# Substitutions in an antibody Fv against a three-helix bundle protein

The target is a three-helix bundle dimerization domain-containing protein from the Terrabacteria group.

Target sequence: MTAESTASNHVLMPSSDEIRRLEELPDRLAQRFPAISTWTITTIVHEVHHGFDGRPVREFVPLLVERVAARQLVSAVR

Starting Fv, numbered sequentially along its heavy (H:) and light (L:) chains: VH: QITLKESGPTLVKPTQTLTLTCTFSGFSLSASGVLISWIRQPPGKALEWLASISSDDRKYYNPSLKSRLTVTKDTSKNQVVLTMTNMDPVDTATYYCARTRLHAFAYWGQGTLVTVSS VL: DIQMTQSPSSLSTSVGDRVTITCRASQDISNYLAWYQQKPGKAPKLLIYDASSLHSGVASRFSGSGSGTDFTFTISSLQPEDVATYFCQQLMSNPMTFGQGTKLEIK

The predicted pose of the binder on its target:
């Protein structure tokens, strides 16, 4: 048996599926927070997502980004 | 190394359409947090945000400019293009492109002065 | 539109002095405020984001505070290279808007 290659965890780019799921978030969040401009919501989603750069396990990143972004948006409208 | 650079005409006549190109390097439009903006500054006056475009082709415009603006991107050329119609002498300004990070305009081009006069 | 009002419009002080510039938003912008430095003929340089966070590579003598509508920018000990115009900006709502600026000079 040949040794299984050890994949590097140097992922520089999210997958196309991750990107597609993230592209849905600003419009979904804008429905929950109509007082905040969609420009602002988009920038929050992007910055939250950037905080996951370099993470090796990515399956739940879109869910986590939505949760963190929503928490920040709740704080801004209180 | 993130860089942005504005290019286009430096002199336009009233009523003409201005087209400016932002050429950038050091990042991909598909990367997280990519939002490219156009901002202008008339001589001696405050900065004014004009338009933004994201990697997923979301476009945002300053409402006061009443659809005079169009922003587009060309991913294969690493470029974002601003078109502004019906130029007037009051539109004389330095025009910047910038990349948004940290909820702020973190990276700026050097700017290009556009003069609108007869 | 959210108006950003800076005070003072200009300031002349000495090297080593503490400098304070204020910015008032016409409505609540949470902490979505940035401070920029601009020298003649150059693009703005980001100093402070999220009202109080120092951008990478910016000298520690610069600081920001506030939330809601009232914000303060401070230079703890003015240096000769700090001669510039300083702007605040809100990024809460469209259109994003800038203060008129504070021109800082050394006596």
């Amino acid at each position: 048996m040949t040794a299984e290659s050890t994949a590097s965890n140097h992922v520089l780019m999210p997958s196309s599926d991750e990107i597609r799921r993230l592209e849905e978030l600003p419009d979904r969040l804008a429905q929950r927070f109509p007082a905040i401009s969609t420009w602002t919501i988009t920038t929050i989603v992007h910055e939250v997502h950037h905080g996951f750069d370099g993470r090796p396990v990515r399956e739940f990143v879109p869910l986590l980004v939505e949760r963190v972004a929503a928490r920040q948006l709740v704080s801004a409208v209180r | 190394q993130i860089t942005l650079k504005e290019s286009g005409p430096t002199l336009v006549k009233p009523t003409q359409t201005l087209t400016l190109t932002c050429t950038f390097s050091g990042f991909s439009l598909s990367a997280s947090g990519v939002l490219i903006s156009w901002i202008r500054q008339p001589p001696g006056k405050a900065l004014e945000w004009l338009a933004s475009i994201s990697s997923d082709d979301r476009k945002y415009y300053n409402p006061s400019l009443k659809s005079r603006l169009t922003v587009t991107k060309d991913t294969s050329k690493n470029q974002v293009v601003l078109t502004m119609t019906n130029m007037d002498p009051v539109d004389t300004a330095t025009y910047y492109c910038a990349r948004t990070r940290l909820h702020a305009f973190a990276y700026w081009g050097q700017g290009t002065l556009v003069t609108v006069s007869s | 539109d959210i108006q950003m009002t800076q005070s003072p419009s200009s300031l002349s002080t000495s090297v080593g002095d503490r400098v304070t510039i204020t910015c008032r938003a016409s409505q609540d912008i949470s902490n979505y405020l940035a401070w920029y430095q601009q020298k003649p003929g150059k693009a703005p340089k980001l100093l402070i984001y999220d009202a109080s966070s120092l951008h990478s590579g910016v000298a520690s003598r610069f600081s920001g505070s506030g939330s809601g509508t009232d914000f303060t920018f401070t230079i703890s000990s003015l240096q000769p290279e700090d001669v510039a115009t300083y702007f605040c900006q809100q990024l809460m709502s469209n259109p994003m808007t800038f203060g008129q600026g504070t021109k800082l000079e050394i006596k």

Every structure described here, and every gain, loss or lack of change, is a computed estimate rather than a measurement.

## H:H103I

What happens when histidine gives way to isoleucine in CDR-H3?

Prediction: H:H103I has a strongly negative predicted effect, so the starting design remains the baseline. The histidine rests against target T43, I44 and E47, whereas the mutant cannot be placed reliably on the target. In this background, the histidine's reach across that helix may help to seat the loop.

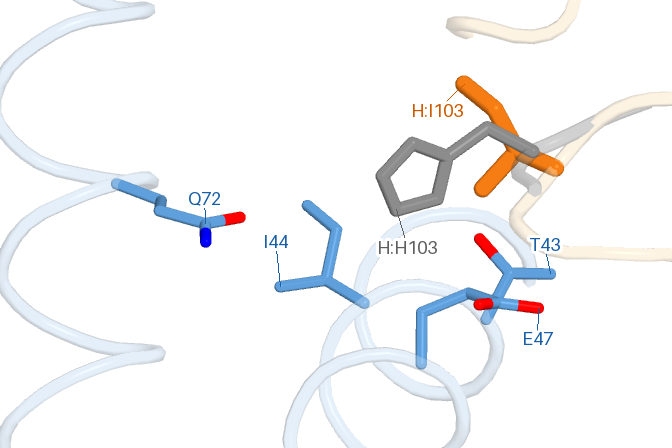
H:H103I is overlaid on the baseline pose near target T43, I44 and E47, with the old side chain gray, the new one orange and target residues blue. Only one of the repeated predictions is pictured each time, with dashes for its possible hydrogen bonds; a bond that most other predictions lack is treated as absent in the text.

## L:Y32K

How does lysine fare in place of this CDR-L1 tyrosine?

Prediction: With L:Y32K, the modelled interface deteriorates sharply. The tyrosine lies against target T40, I44 and A76, and the mutant has no dependable binding mode. This largely nonpolar patch probably suits an aromatic ring better than a flexible, charged chain.

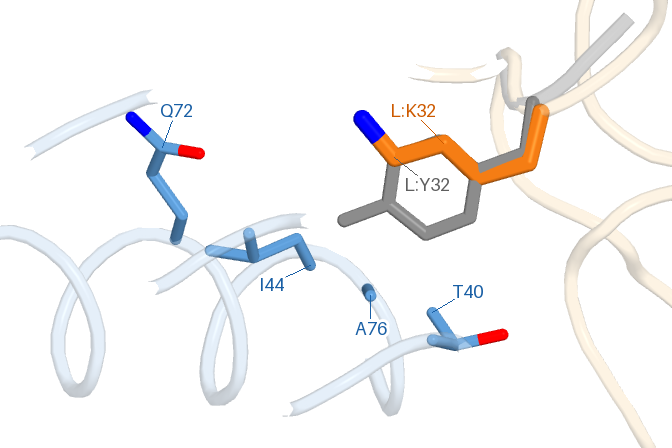
L:Y32K is shown with target T40, I44, Q72 and A76.

## H:R101N

What follows from exchanging the CDR-H3 arginine for asparagine?

Prediction: H:R101N is predicted to be highly deleterious. The arginine forms a salt bridge with target E47 and leans on target H50. Asparagine, shorter and uncharged, cannot make that bridge, which may be why no convincing complex emerges.

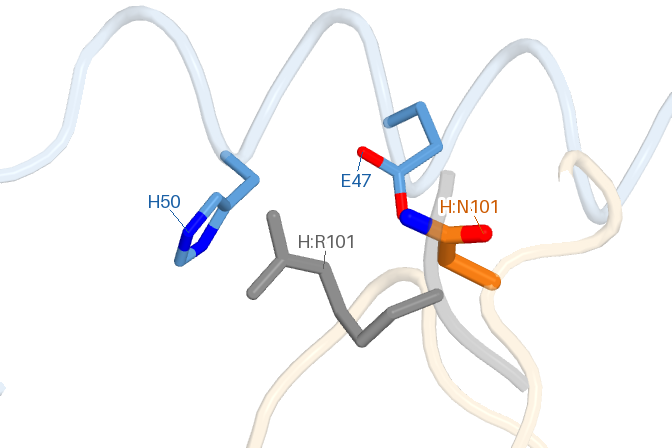
H:R101N is superimposed on the baseline pose beside target E47 and H50.

## H:T100V

What does valine do in place of threonine in CDR-H3?

Prediction: The modelled interface improves with H:T100V, which enters the baseline. Threonine only grazes target W39 and T43, while valine packs against W39. Replacing a hydroxyl with a methyl keeps the branched shape and plausibly gives the indole ring a more hydrophobic neighbour. The gain comes even though L:Y32 loses its contact with target T40.

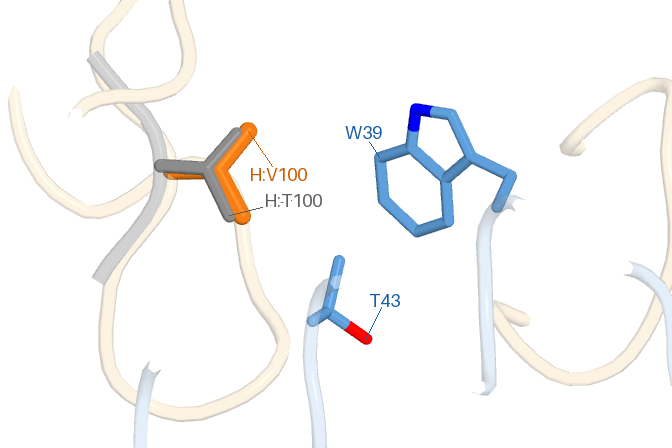
H:T100V is shown next to target W39 and T43.

## L:M92D

How does the design respond to aspartate at this CDR-L3 methionine?

Prediction: The predicted effect of L:M92D is strongly negative. In the baseline, the methionine contacts target I36 and A76, and its backbone hydrogen-bonds to target T40. The mutant's placement is uncertain, perhaps because a short, charged side chain is costly to bury among these nonpolar residues.

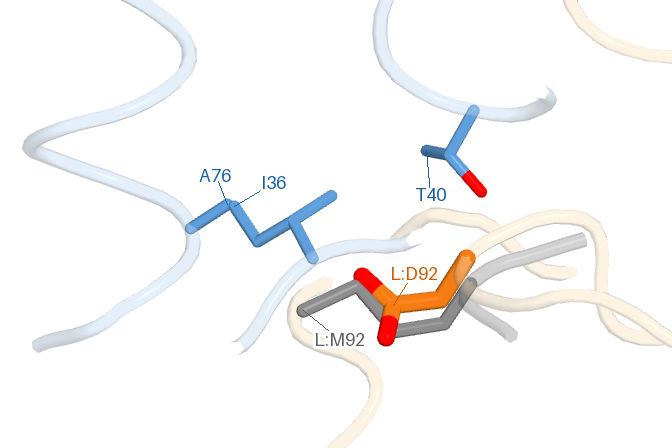
L:M92D is overlaid on the baseline pose with target I36, T40 and A76.

## H:R101G

What if the CDR-H3 arginine becomes glycine?

Prediction: H:R101G makes the modelled interface deteriorate severely, leaving no reliable arrangement of the complex. Glycine has no side chain to pair with target E47 or cover target H50, and its flexibility may also loosen the loop.

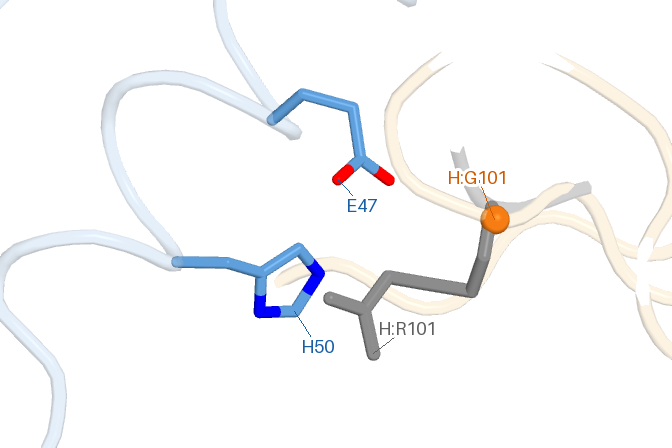
H:R101G is placed on the baseline pose near target E47 and H50.

## H:Y60F

What comes of removing the hydroxyl from this CDR-H2 tyrosine?

Prediction: H:Y60F is predicted to be beneficial, and the baseline becomes H:T100V + H:Y60F. The ring stays against target T38 and W39 but gives up its hydrogen bond to target T42. Relative to the previous baseline, L:Y32 also gains contact with target A76. The lost bond may not have repaid the cost of stripping water from the hydroxyl, though the contacts alone do not settle this.

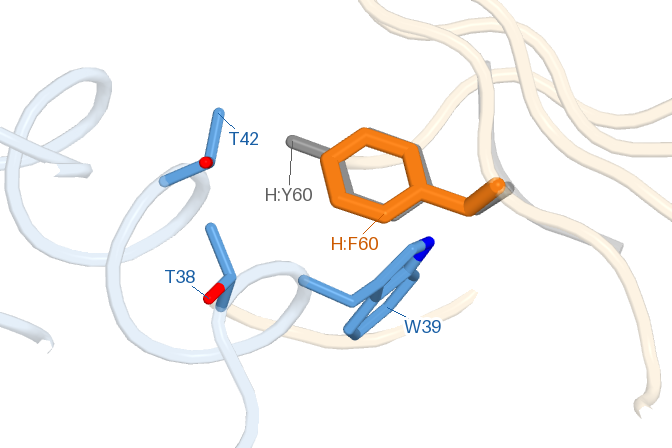
H:Y60F is shown with target T38, W39 and T42.

## H:L102R

How does arginine compare with leucine in the middle of CDR-H3?

Prediction: H:L102R has a large negative predicted effect. Either residue hydrogen-bonds to target E47 through its backbone, but in the mutant the adjacent H:R101 no longer lies against target H50. A second long, positive side chain may push its neighbour out of position.

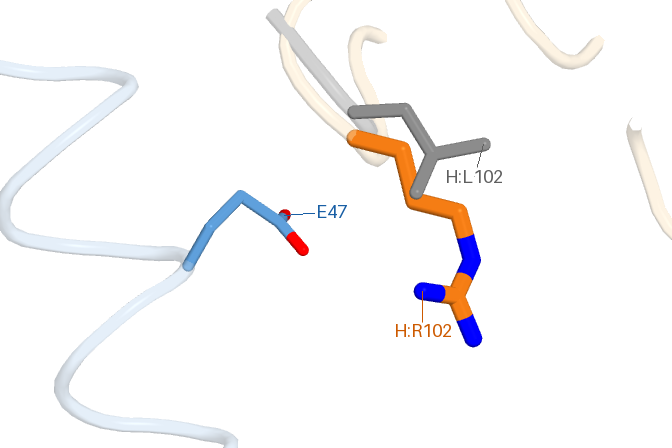
H:L102R is shown beside target E47.

## H:S37T

What is the effect of threonine in place of this CDR-H1 serine?

Prediction: The modelled interface deteriorates with H:S37T, so serine stays. Both residues make only glancing contact with target W39, and the contacts do not explain the decline.

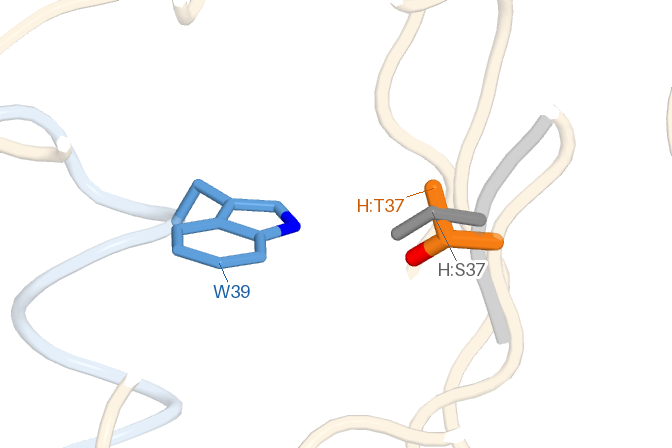
H:S37T is shown near target W39.

## H:D56R

What does reversing this charge in CDR-H2 do?

Prediction: H:D56R is predicted to be strongly deleterious. The aspartate sits against target E23 despite their shared negative charge, so arginine might seem the natural partner, yet the mutant finds no well-defined placement. The cause is unclear, although its bulk or repulsion from nearby H:R58 could contribute.

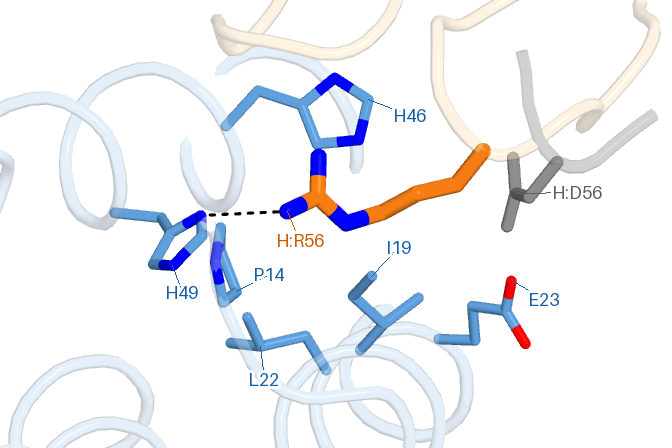
H:D56R is shown with target residues including I19, E23, H46 and H49.

## H:R58N

And if the CDR-H2 arginine is changed to asparagine?

Prediction: For H:R58N, the predicted effect is negative and large. The arginine hydrogen-bonds to the backbone of target E23, rests on target P26 and forms a salt bridge with target D27. The mutant yields no trustworthy complex, presumably because asparagine lacks the length and charge to span these partners.

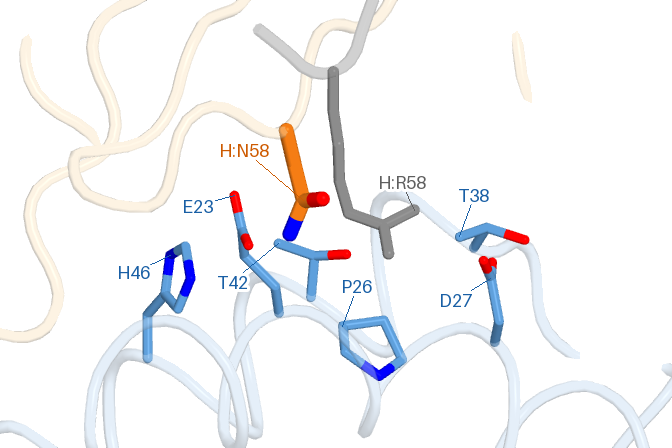
H:R58N is shown with target residues including E23, P26 and D27.

## H:L35K

How does lysine perform at this CDR-H1 leucine?

Prediction: The modelled interface deteriorates greatly with H:L35K. Leucine is part of the hydrophobic lining around target W39, and the mutant's position on the target is unresolved. Lysine would probably bring an unpaired charge into that lining.

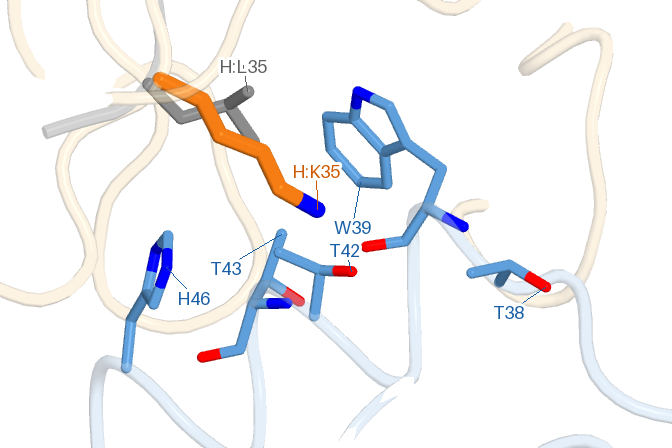
H:L35K is overlaid on the baseline pose near target T38, W39, T42 and T43.

## H:H103I with H:T100V + H:Y60F

What does the histidine-to-isoleucine substitution in CDR-H3 do on the current baseline?

Prediction: Here the predicted effect of H:H103I is positive, and it is carried forward. Histidine touches target T43, I44 and E47, while isoleucine settles on I44 alone, a good match of aliphatic side chains.

The same substitution is strongly deleterious in the starting design, so its value depends on H:T100V, H:Y60F or both. Better packing around target W39 may hold the Fv well enough that the histidine's broader contacts can be traded for a more hydrophobic one.

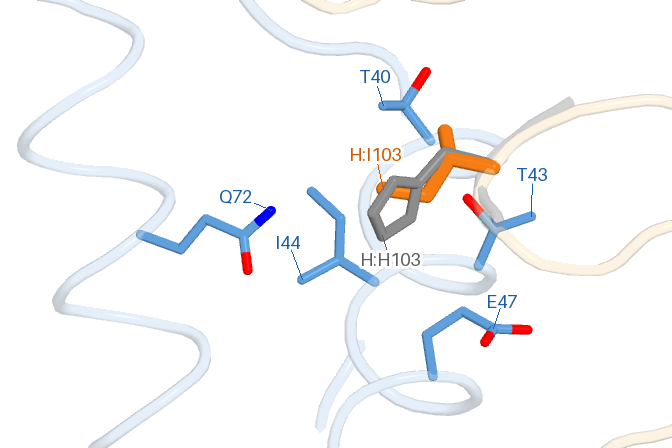
H:H103I is shown with target T40, T43, I44, E47 and Q72.

## L:Y32F

What happens when the CDR-L1 tyrosine becomes phenylalanine?

Prediction: L:Y32F is predicted to be neutral, and the baseline keeps tyrosine. Both rings cover target T40, I44 and A76. L:S30 adds a hydrogen bond to the backbone of target A76 and L:M92 reaches target A35, without a clear benefit. Taken with L:Y32K, this suggests that the ring matters more than its hydroxyl.

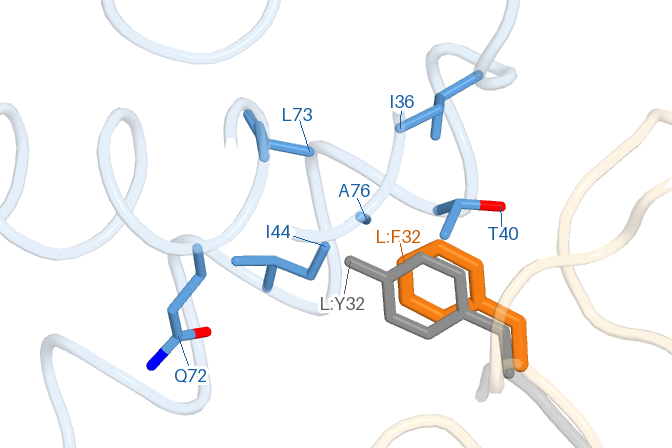
L:Y32F is shown with target residues including T40, I44 and A76.

## L:S93T

How does threonine compare with serine in CDR-L3?

Prediction: The modelled interface is about as good with L:S93T as without it, and the substitution is not kept. Either residue merely brushes target A35, S37 and T40, so the extra methyl probably has little to act on. New contacts, a hydrogen bond from L:S30 to the target A76 backbone and packing of L:M92 against target A35, bring no evident advantage.

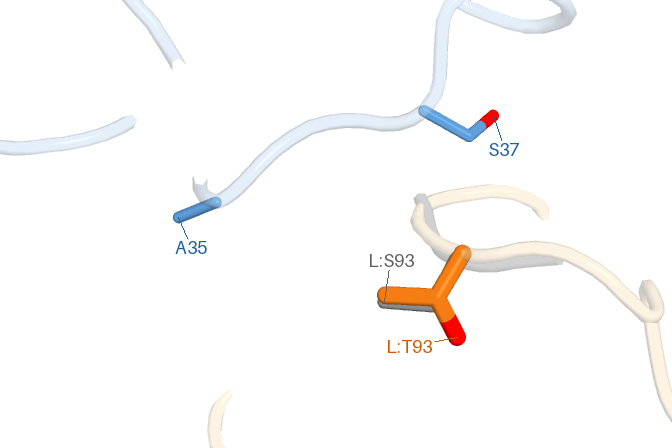
L:S93T is shown beside target A35 and S37.

## H:R101T

What results from putting threonine at the CDR-H3 arginine?

Prediction: H:R101T is predicted to be severely deleterious, and no credible complex is obtained. Threonine cannot reproduce the salt bridge to target E47 and is probably too short to reach target H50. Along with the asparagine and glycine mutants, this points to a need for arginine's charge, its length or both.

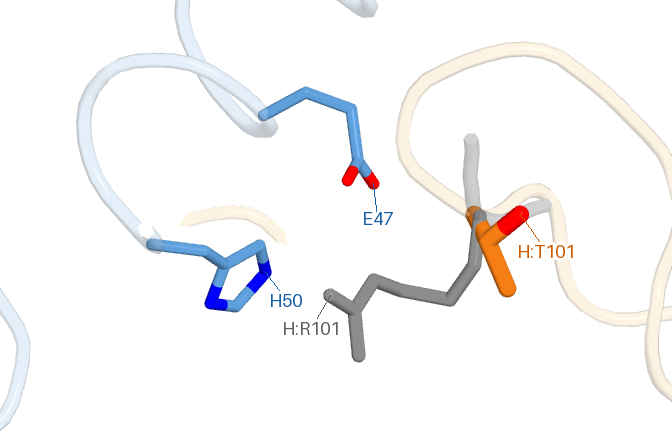
H:R101T is superimposed on the baseline pose with target E47 and H50.

## H:T100V + H:Y60F + H:H103I

Which design comes out best overall?

The Fv carrying H:T100V + H:Y60F + H:H103I is predicted to be far better than the start, and its interface is modelled with confidence.

Its sequence is: VH: QITLKESGPTLVKPTQTLTLTCTFSGFSLSASGVLISWIRQPPGKALEWLASISSDDRKFYNPSLKSRLTVTKDTSKNQVVLTMTNMDPVDTATYYCARVRLIAFAYWGQGTLVTVSS VL: DIQMTQSPSSLSTSVGDRVTITCRASQDISNYLAWYQQKPGKAPKLLIYDASSLHSGVASRFSGSGSGTDFTFTISSLQPEDVATYFCQQLMSNPMTFGQGTKLEIK

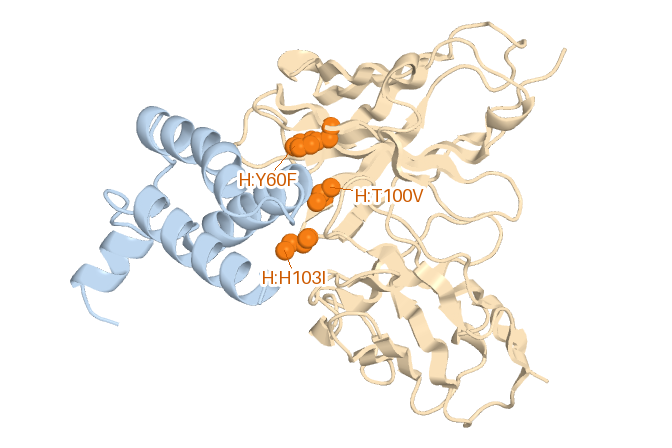
The whole complex is shown with the target pale blue, the binder pale orange and the side chains of H:F60, H:V100 and H:I103 as orange spheres.

What does this target want from a binder?

The predictions favor a hydrophobic enclosure for target W39, built from H:L35, H:F60, H:V100, H:F105, L:L91 and L:M96, with a hydrogen bond from H:S52. At H:60 and H:100, nonpolar side chains do better than their hydroxyl-bearing counterparts. The nearby target patch of I36, I44 and A76 suits methionine at L:92, an aromatic ring at L:32 and, with the other two substitutions present, isoleucine at H:103.

On the polar side, the predictions favor arginine at H:58 and H:101, paired with target D27 and E47 respectively. Backbone hydrogen bonds link H:L102 to target E47, L:L91 to target T40, and L:M92 to target S37 and T40.

They argue against shortening either arginine, introducing charge at H:35, H:102, L:32 or L:92, and replacing H:S37 with threonine. They also favor keeping H:D56 over changing it to arginine, despite the like charge of target E23 beside it.